A glutamate projects from a helix of the target, with tyrosines, lysines and a histidine nearby, so that charges and aromatic rings share one patch of surface. The target is a bacterial Thoeris ThsB protein with a TIR-like domain, and the binder is a nanobody. Every structure and every effect on binding described here comes from computation, with nothing measured in an experiment.

Target sequence: MTTPNIFISHRWAYADDYDKLVDKFEEYSFSYLDYSVPINDPLDEDKTNKIKIALKEQIRQCNYLIIFANMAMANSYWCKYEIEVATHFNKPILSIKPHGYAGNIPTFIQNADTEGGPVGFNTPAIIRKICNKLDHPIPSGV

Starting nanobody: QVQLVESGGGLVQAGGSLRLSCAASGSDLSFATFGWYRQAPGKQRELVAAITSDGKTKYADSVKGRFTLSRDNAKNTVYLQMNSLKPEDTAVYYCNVVFAFDYWGQGTQVTVSS

The two are predicted to dock like this:
Amino acid sequence: MTTPNIFISHRWAYADDYDKLVDKFEEYSFSYLDYSVPINDPLDEDKTNKIKIALKEQIRQCNYLIIFANMAMANSYWCKYEIEVATHFNKPILSIKPHGYAGNIPTFIQNADTEGGPVGFNTPAIIRKICNKLDHPIPSGV
Amino acid sequence: QVQLVESGGGLVQAGGSLRLSCAASGSDLSFATFGWYRQAPGKQRELVAAITSDGKTKYADSVKGRFTLSRDNAKNTVYLQMNSLKPEDTAVYYCNVVFAFDYWGQGTQVTVSS
Repeated sequence: MTTPNIFISHRWAYADDYDKLVDKFEEYSFSYLDYSVPINDPLDEDKTNKIKIALKEQIRQCNYLIIFANMAMANSYWCKYEIEVATHFNKPILSIKPHGYAGNIPTFIQNADTEGGPVGFNTPAIIRKICNKLDHPIPSGV
Repeated sequence: QVQLVESGGGLVQAGGSLRLSCAASGSDLSFATFGWYRQAPGKQRELVAAITSDGKTKYADSVKGRFTLSRDNAKNTVYLQMNSLKPEDTAVYYCNVVFAFDYWGQGTQVTVSS
């Protein structure tokens, strides 16, 4: 039995979905991490190196990664970086279509998903996928 | 997992040409930098050529004008065209790709005879 420690990618674009999900994580005493990568100049090598180091450590520590995804991410440097790090450490990756999004997700996210996504935003279903993968009891009320 | 597959090595006479290929798989590497390194027996591994995601290239002085590195992002493949080969180009050539981590191929032998 493993306590969920979830890395949440791309939270800044979907604040309502993010808030709903982390409210449940907090209710169930799941740990979660996100790293808000600023929409800033990736040419600043010192800042970029610090972000890379932080992302690698946070993803290394997590045991499950979720990605809020739509086609706006097709050329996202940091999303591709996070996915490579998660894949390197063999982390489970679940992609989630934001609430109300009916479109496709980028191919690189589809290819990286190990957990049967993309799935629509549904907090009980996401919680059950995480718990089942980690052999953690499903909390009451899910 | 990222995997690199080199091909195109072999035996060639001095003045001849070879084209090396390196195909990457297992991740989206569109922002990665690809490079070719070589190592002759008893020598340290040295950079031969590198190409960034936006197509900027760098060459070792010893190969400038003779070698051309190009990149096909749709295939995740880089090509090293080696012309006017010399016996001192004899080495094992290694593909390298760098994004979040360094990945290396197994190498392909290039032998240039007099």

Residues are numbered sequentially along each chain, not by an antibody scheme. Each candidate is made from the running best, initially the starting nanobody, and compared with it.

Problem: The binder's Phe31, in CDR1, rests against the target's Asn75, Tyr77 and Lys80. What does Phe31Asn do?

Solution: Computed binding goes down sharply, and the model cannot place the nanobody with confidence. A small polar amide probably cannot replace the broad ring that covers the tyrosine and the lysine's hydrocarbon stem.

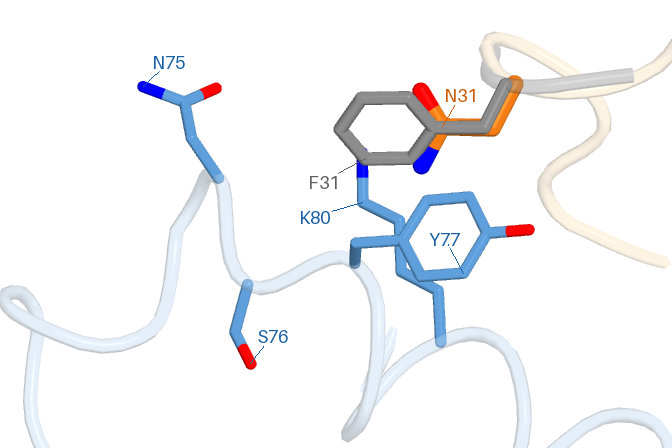
Phe31Asn beside the target's Asn75, Ser76, Tyr77 and Lys80, with the old side chain gray, the new one orange and target residues blue. Only one of the repeated predictions is pictured each time, with dashes for its possible hydrogen bonds; only those that persist from model to model count as bonds in the text.

Problem: In CDR3, the binder's Phe99 sits among the target's Tyr77, Lys80, Tyr81 and Glu84. How does Phe99Asp fare?

Solution: It ranks far lower, with no reliable pose. Although a lysine is nearby, aspartate presumably gives up the contact with both tyrosines while bringing a negative charge close to Glu84.

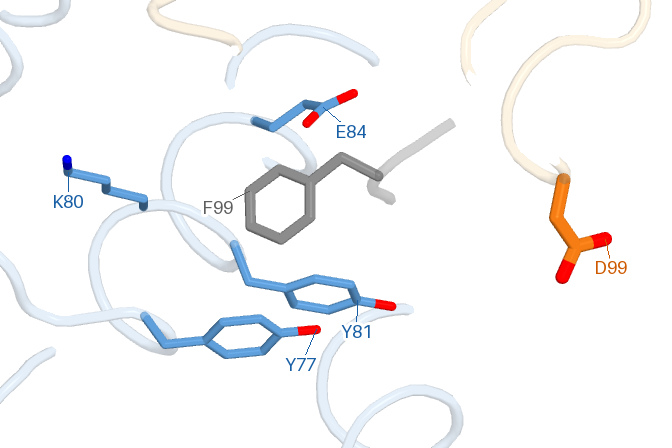
Phe99Asp laid onto the earlier design's pose, with the target's Tyr77, Lys80, Tyr81 and Glu84.

Problem: The binder's Leu29, in CDR1, only grazes the target's Glu84, while Phe99 lies against Tyr77, Lys80, Tyr81 and Glu84. What follows from Leu29Phe/Phe99Trp?

Solution: The candidate is less likely to bind, by the model, and its placement is uncertain. Both side chains grow, so crowding is possible, but this pair alone cannot show which substitution is responsible.

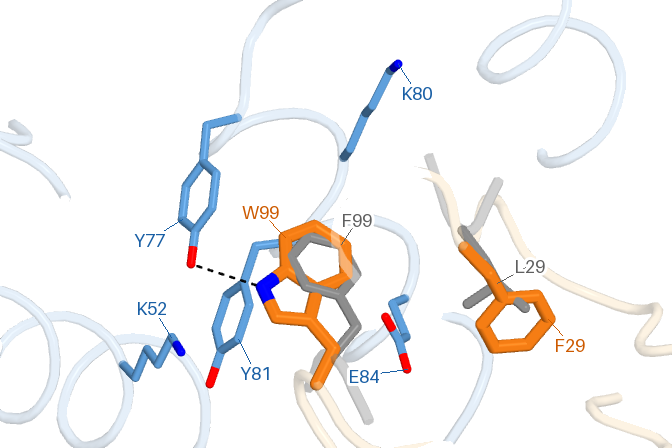
Leu29Phe/Phe99Trp with the target's Lys52, Tyr77, Lys80, Tyr81 and Glu84.

Problem: Phe99Leu puts a branched hydrocarbon where the binder's ring meets the target's Tyr77, Lys80, Tyr81 and Glu84. How does it compare?

Solution: Computed binding drops steeply, and no dependable pose emerges. Being hydrophobic is evidently not enough here; leucine may lack the reach and flat face that suit the two tyrosines.

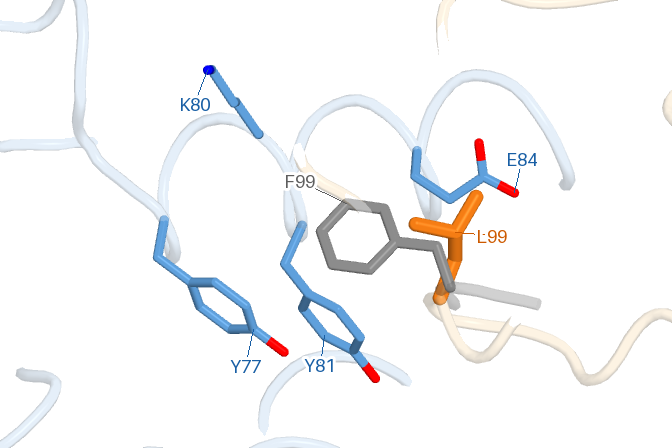
Phe99Leu among the target's Tyr77, Lys80, Tyr81 and Glu84.

Problem: In CDR3, the binder's Phe101 contacts the target's Lys56, Val85, His88 and Phe89, and its Tyr103 hydrogen-bonds to the target's Glu84. What happens with Phe101Leu/Tyr103Phe?

Solution: The pair ranks much lower and has no trustworthy pose. One substitution removes a ring from a largely hydrophobic patch and the other removes a hydrogen-bonding hydroxyl, so either or both could be to blame.

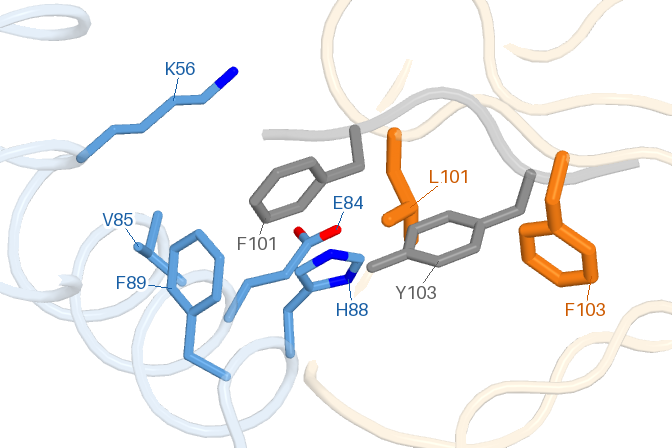
Phe101Leu/Tyr103Phe laid onto the earlier design's pose, with the target's Lys56, Glu84, Val85, His88 and Phe89.

Problem: The binder's Leu29 brushes the target's Glu84, and the binder's own Lys56, in CDR2, has no steady contact with the target. What is the effect of Leu29Phe/Lys56Gly?

Solution: Computed binding goes up, and this candidate becomes the running best, carrying both substitutions forward. Phe29 still only brushes Glu84, and Gly56 makes no steady contact. The binder's Tyr103 shifts its hydrogen bond from the target's Glu84 to His88. The effect may be indirect, through loop shape, but the contacts do not establish a cause.

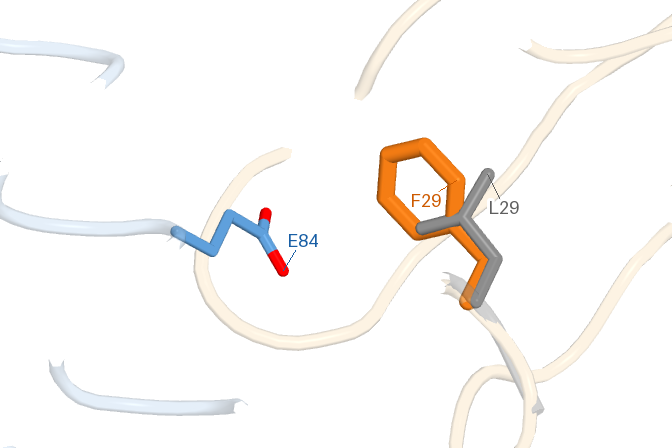
Leu29Phe near the target's Glu84.

Problem: The binder's Phe29 lies at the fringe of the target's Glu84. What does Phe29Leu do, with Gly56 left in place?

Solution: It ranks lower. Leu29 touches Glu84 just as lightly, and the binder's Tyr103 regains its hydrogen bond to that glutamate. This isolates a predicted benefit of Phe29 in the Gly56 background, perhaps from the way the larger ring supports the loops.

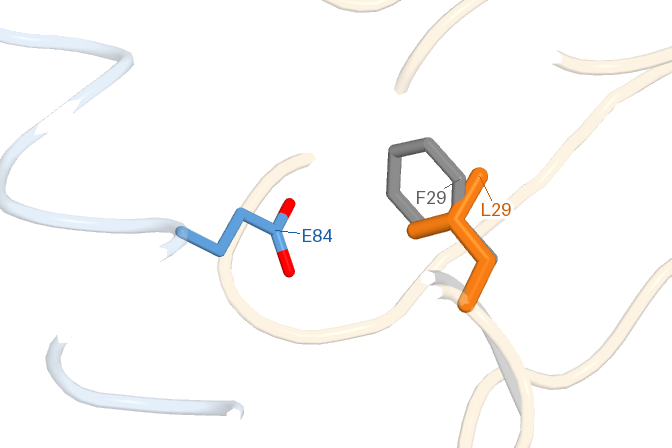
Phe29Leu near the target's Glu84.

Problem: The binder's Ser27, in CDR1, makes glancing contact with the target's Glu84, and Tyr103 hydrogen-bonds to the target's His88. How does Ser27Arg/Tyr103Asp fare?

Solution: By the model, this candidate is far less likely to bind, and its position is unresolved. Aspartate may be too short to reach His88 and may repel Glu84, while arginine adds bulk. Their effects cannot be separated.

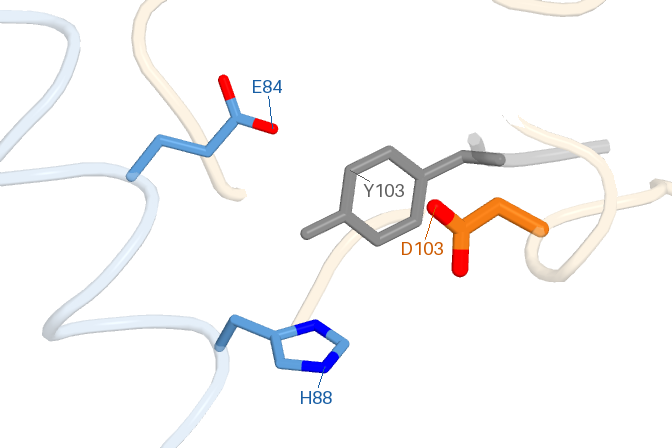
Tyr103Asp laid onto the earlier design's pose, with the target's Glu84 and His88.

Problem: In the running best, the binder's Ser27 skims the target's Glu84, and Phe31 leans on Tyr77 and Lys80. What comes of Ser27His/Phe31His?

Solution: A large fall in computed binding follows. His27 settles against the target's Ile83 and Glu84, while His31 keeps Lys80 but loses Tyr77. That loss would fit the earlier result with asparagine at position 31, although His27 may also contribute.

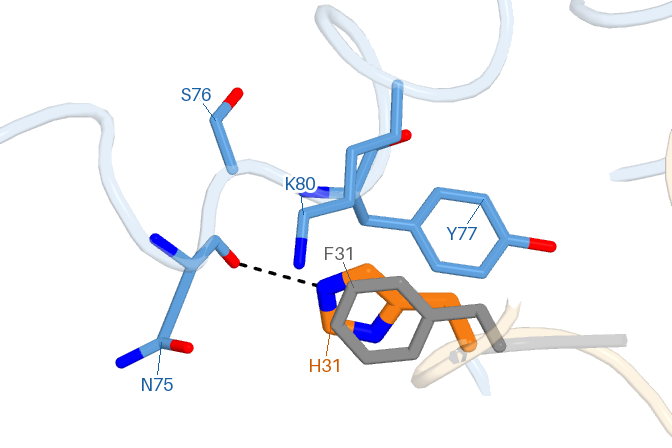
Phe31His with the target's Asn75, Ser76, Tyr77 and Lys80.

Problem: The binder's Asp28, in CDR1, forms a salt bridge with the target's Lys80 and lies against both that residue and Phe108. What does Asp28Trp do?

Solution: The candidate ranks far lower. Trp28 instead contacts and hydrogen-bonds to Glu84, and the salt bridge is gone. The binder's Ser27 now touches Phe108 and bonds to Lys80 through its backbone, and Tyr103 bonds to Glu84. However, Ser30 loses its hydrogen bond to Lys80, and the backbones of Ala100 and Phe101 lose theirs to Glu84. The new contacts apparently cannot make up for the disrupted polar network.

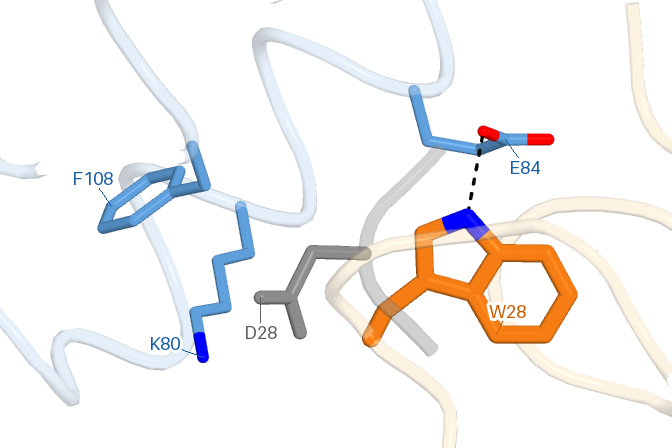
Asp28Trp with the target's Lys80, Glu84 and Phe108.

Problem: The binder's Phe99 nestles among the target's Tyr77, Lys80, Tyr81 and Glu84. How does Phe99Trp perform as a single substitution?

Solution: Computed binding goes down. Trp99 keeps the same neighbours and adds a hydrogen bond to Tyr77, but the backbone of the binder's Phe101 loses its bond to Glu84. The larger ring seems to fit at the cost of nudging CDR3, so an added hydrogen bond need not mean a net gain.

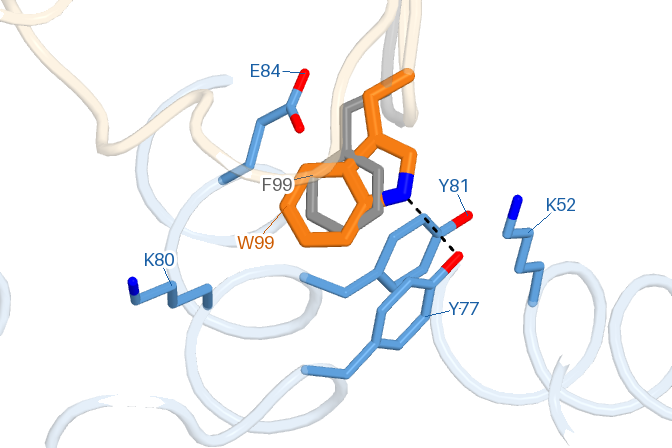
Phe99Trp with the target's Lys52, Tyr77, Lys80, Tyr81 and Glu84.

Problem: The binder's Ser27 lightly touches the target's Glu84. Its Phe101 bonds to that glutamate through the backbone and rests on the target's Lys56, Val85, His88 and Phe89. What about Ser27Tyr/Phe101Lys?

Solution: The ranking is much lower, and the model finds no convincing pose. Lysine would put a positive charge on a hydrophobic patch beside the target's Lys56, a plausible cost, though Tyr27 is not tested separately.

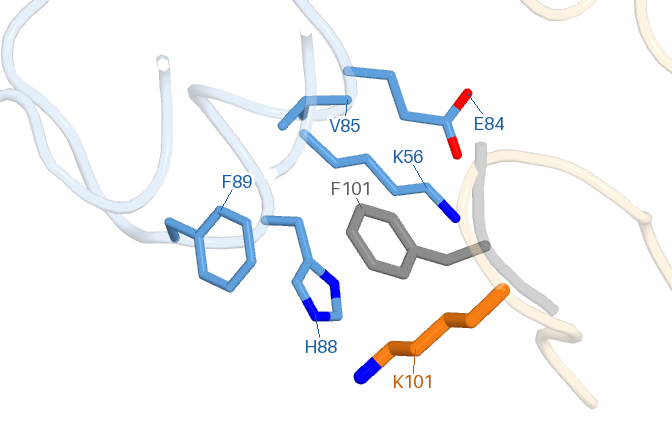
Phe101Lys laid onto the earlier design's pose, with the target's Lys56, Glu84, Val85, His88 and Phe89.

Problem: In CDR1, the binder's Ser30 hydrogen-bonds to the target's Lys80, which Phe99 also touches along with Tyr77, Tyr81 and Glu84. What results from Ser30Ala/Phe99Tyr?

Solution: Binding becomes far less likely, by the model, with no reliable placement. Alanine lacks the serine's hydroxyl, and tyrosine adds one where there may be little room. Either could account for the drop.

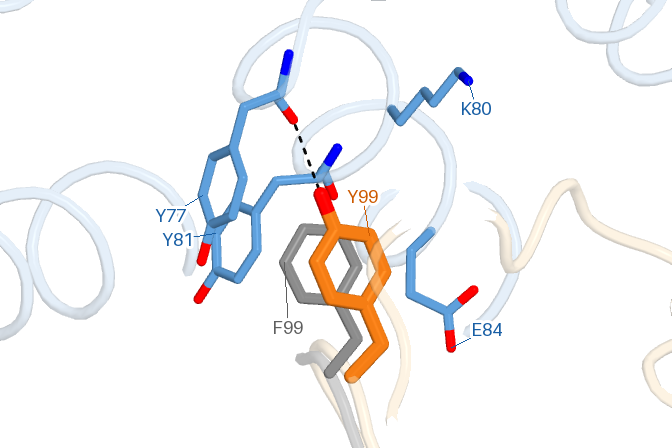
Phe99Tyr with the target's Tyr77, Lys80, Tyr81 and Glu84.

Problem: The ring of the binder's Phe101 meets the target's Lys56, Val85, His88 and Phe89, while its backbone bonds to Glu84. How does Phe101His compare?

Solution: Computed binding falls a long way, and the pose becomes uncertain. This single substitution shows that the position matters in its own right. Histidine's smaller, more polar ring is probably a poor partner for Val85 and Phe89.

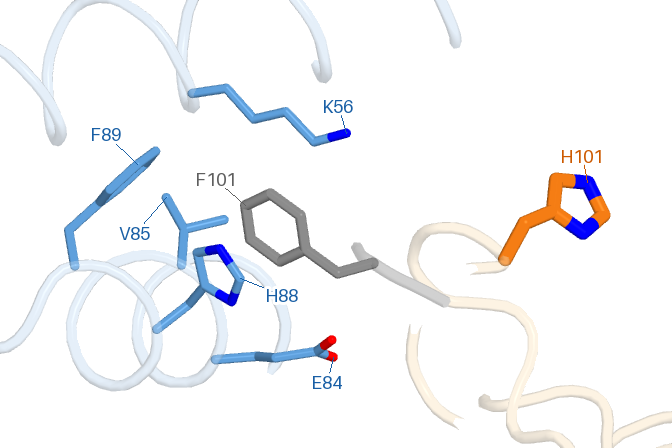
Phe101His laid onto the earlier design's pose, with the target's Lys56, Glu84, Val85, His88 and Phe89.

Problem: The binder's Asp102, in CDR3, has no lasting contact with the target. What does Asp102Glu do?

Solution: It ranks higher and becomes the running best, joining Phe29 and Gly56. Glu102 has no lasting contact either, so the interface does not explain the gain. The same charge on a longer side chain might better suit the loop's conformation.

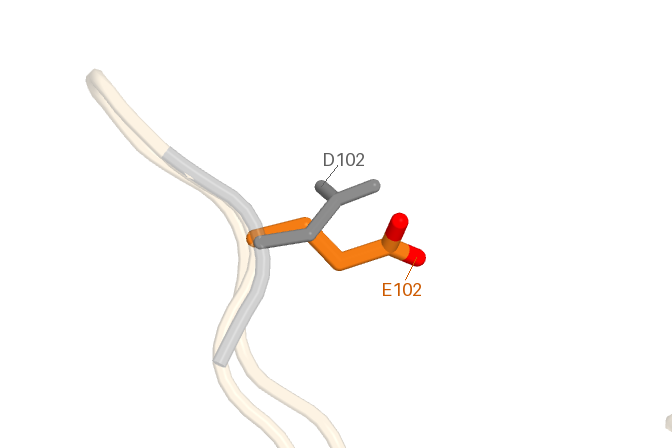
Asp102Glu, with no target residue close enough to be drawn.

Problem: The binder's Asp28 pairs with the target's Lys80 and touches Phe108. Its Ala100, in CDR3, sits against Tyr81 and Glu84, with backbone hydrogen bonds to the target's Lys56 and Glu84. What happens with Asp28Met/Ala100Asn?

Solution: Computed binding goes down heavily, leaving no credible pose. Methionine cannot form the salt bridge, and asparagine may crowd a spot where the backbone approaches the target closely. Neither substitution is isolated.

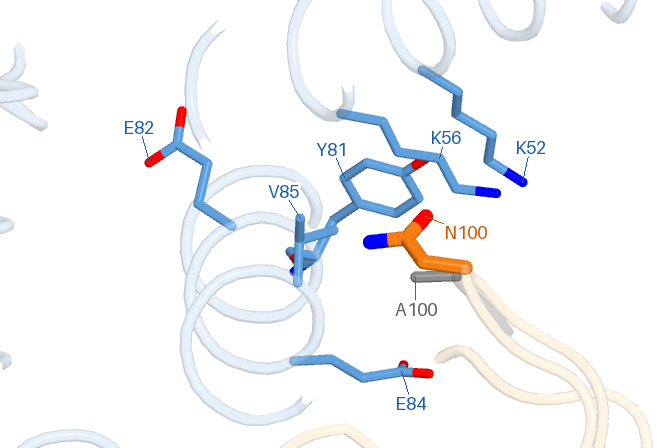
Ala100Asn laid onto the earlier design's pose, with the target's Lys52, Lys56, Tyr81, Glu82, Glu84 and Val85.

The best design overall carries Leu29Phe/Lys56Gly/Asp102Glu. It ranks far higher than the starting nanobody, and its predicted interface is moderately confident.

Final sequence: QVQLVESGGGLVQAGGSLRLSCAASGSDFSFATFGWYRQAPGKQRELVAAITSDGGTKYADSVKGRFTLSRDNAKNTVYLQMNSLKPEDTAVYYCNVVFAFEYWGQGTQVTVSS

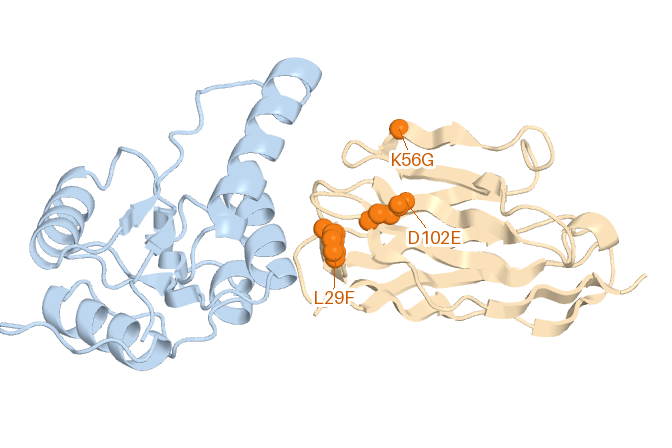
The whole final complex, with the target pale blue, the binder pale orange and the side chains that differ from the start as orange spheres.

For this target, the predictions favor phenylalanine at three binder positions: 31 against the target's Asn75, Tyr77 and Lys80; 99 among Tyr77, Lys80, Tyr81 and Glu84; and 101 against Lys56, Val85, His88 and Phe89. Around these rings, they favor an acidic Asp28 paired with the target's Lys80, and backbone hydrogen bonds from Ala100 and Phe101 to Glu84. They also support keeping the binder's small Ser27 and Ala100, Ser30 bonded to Lys80, and Tyr103 bonded to His88, though these residues are only ever changed in pairs of substitutions.

The modelled gains come from the margins, with Phe29 and Glu102; Gly56 accompanies them, but its own contribution is unknown. The changes to avoid, by the model, are smaller or more polar replacements for the three central rings, a larger ring at position 99, and a bulky neutral residue in place of Asp28.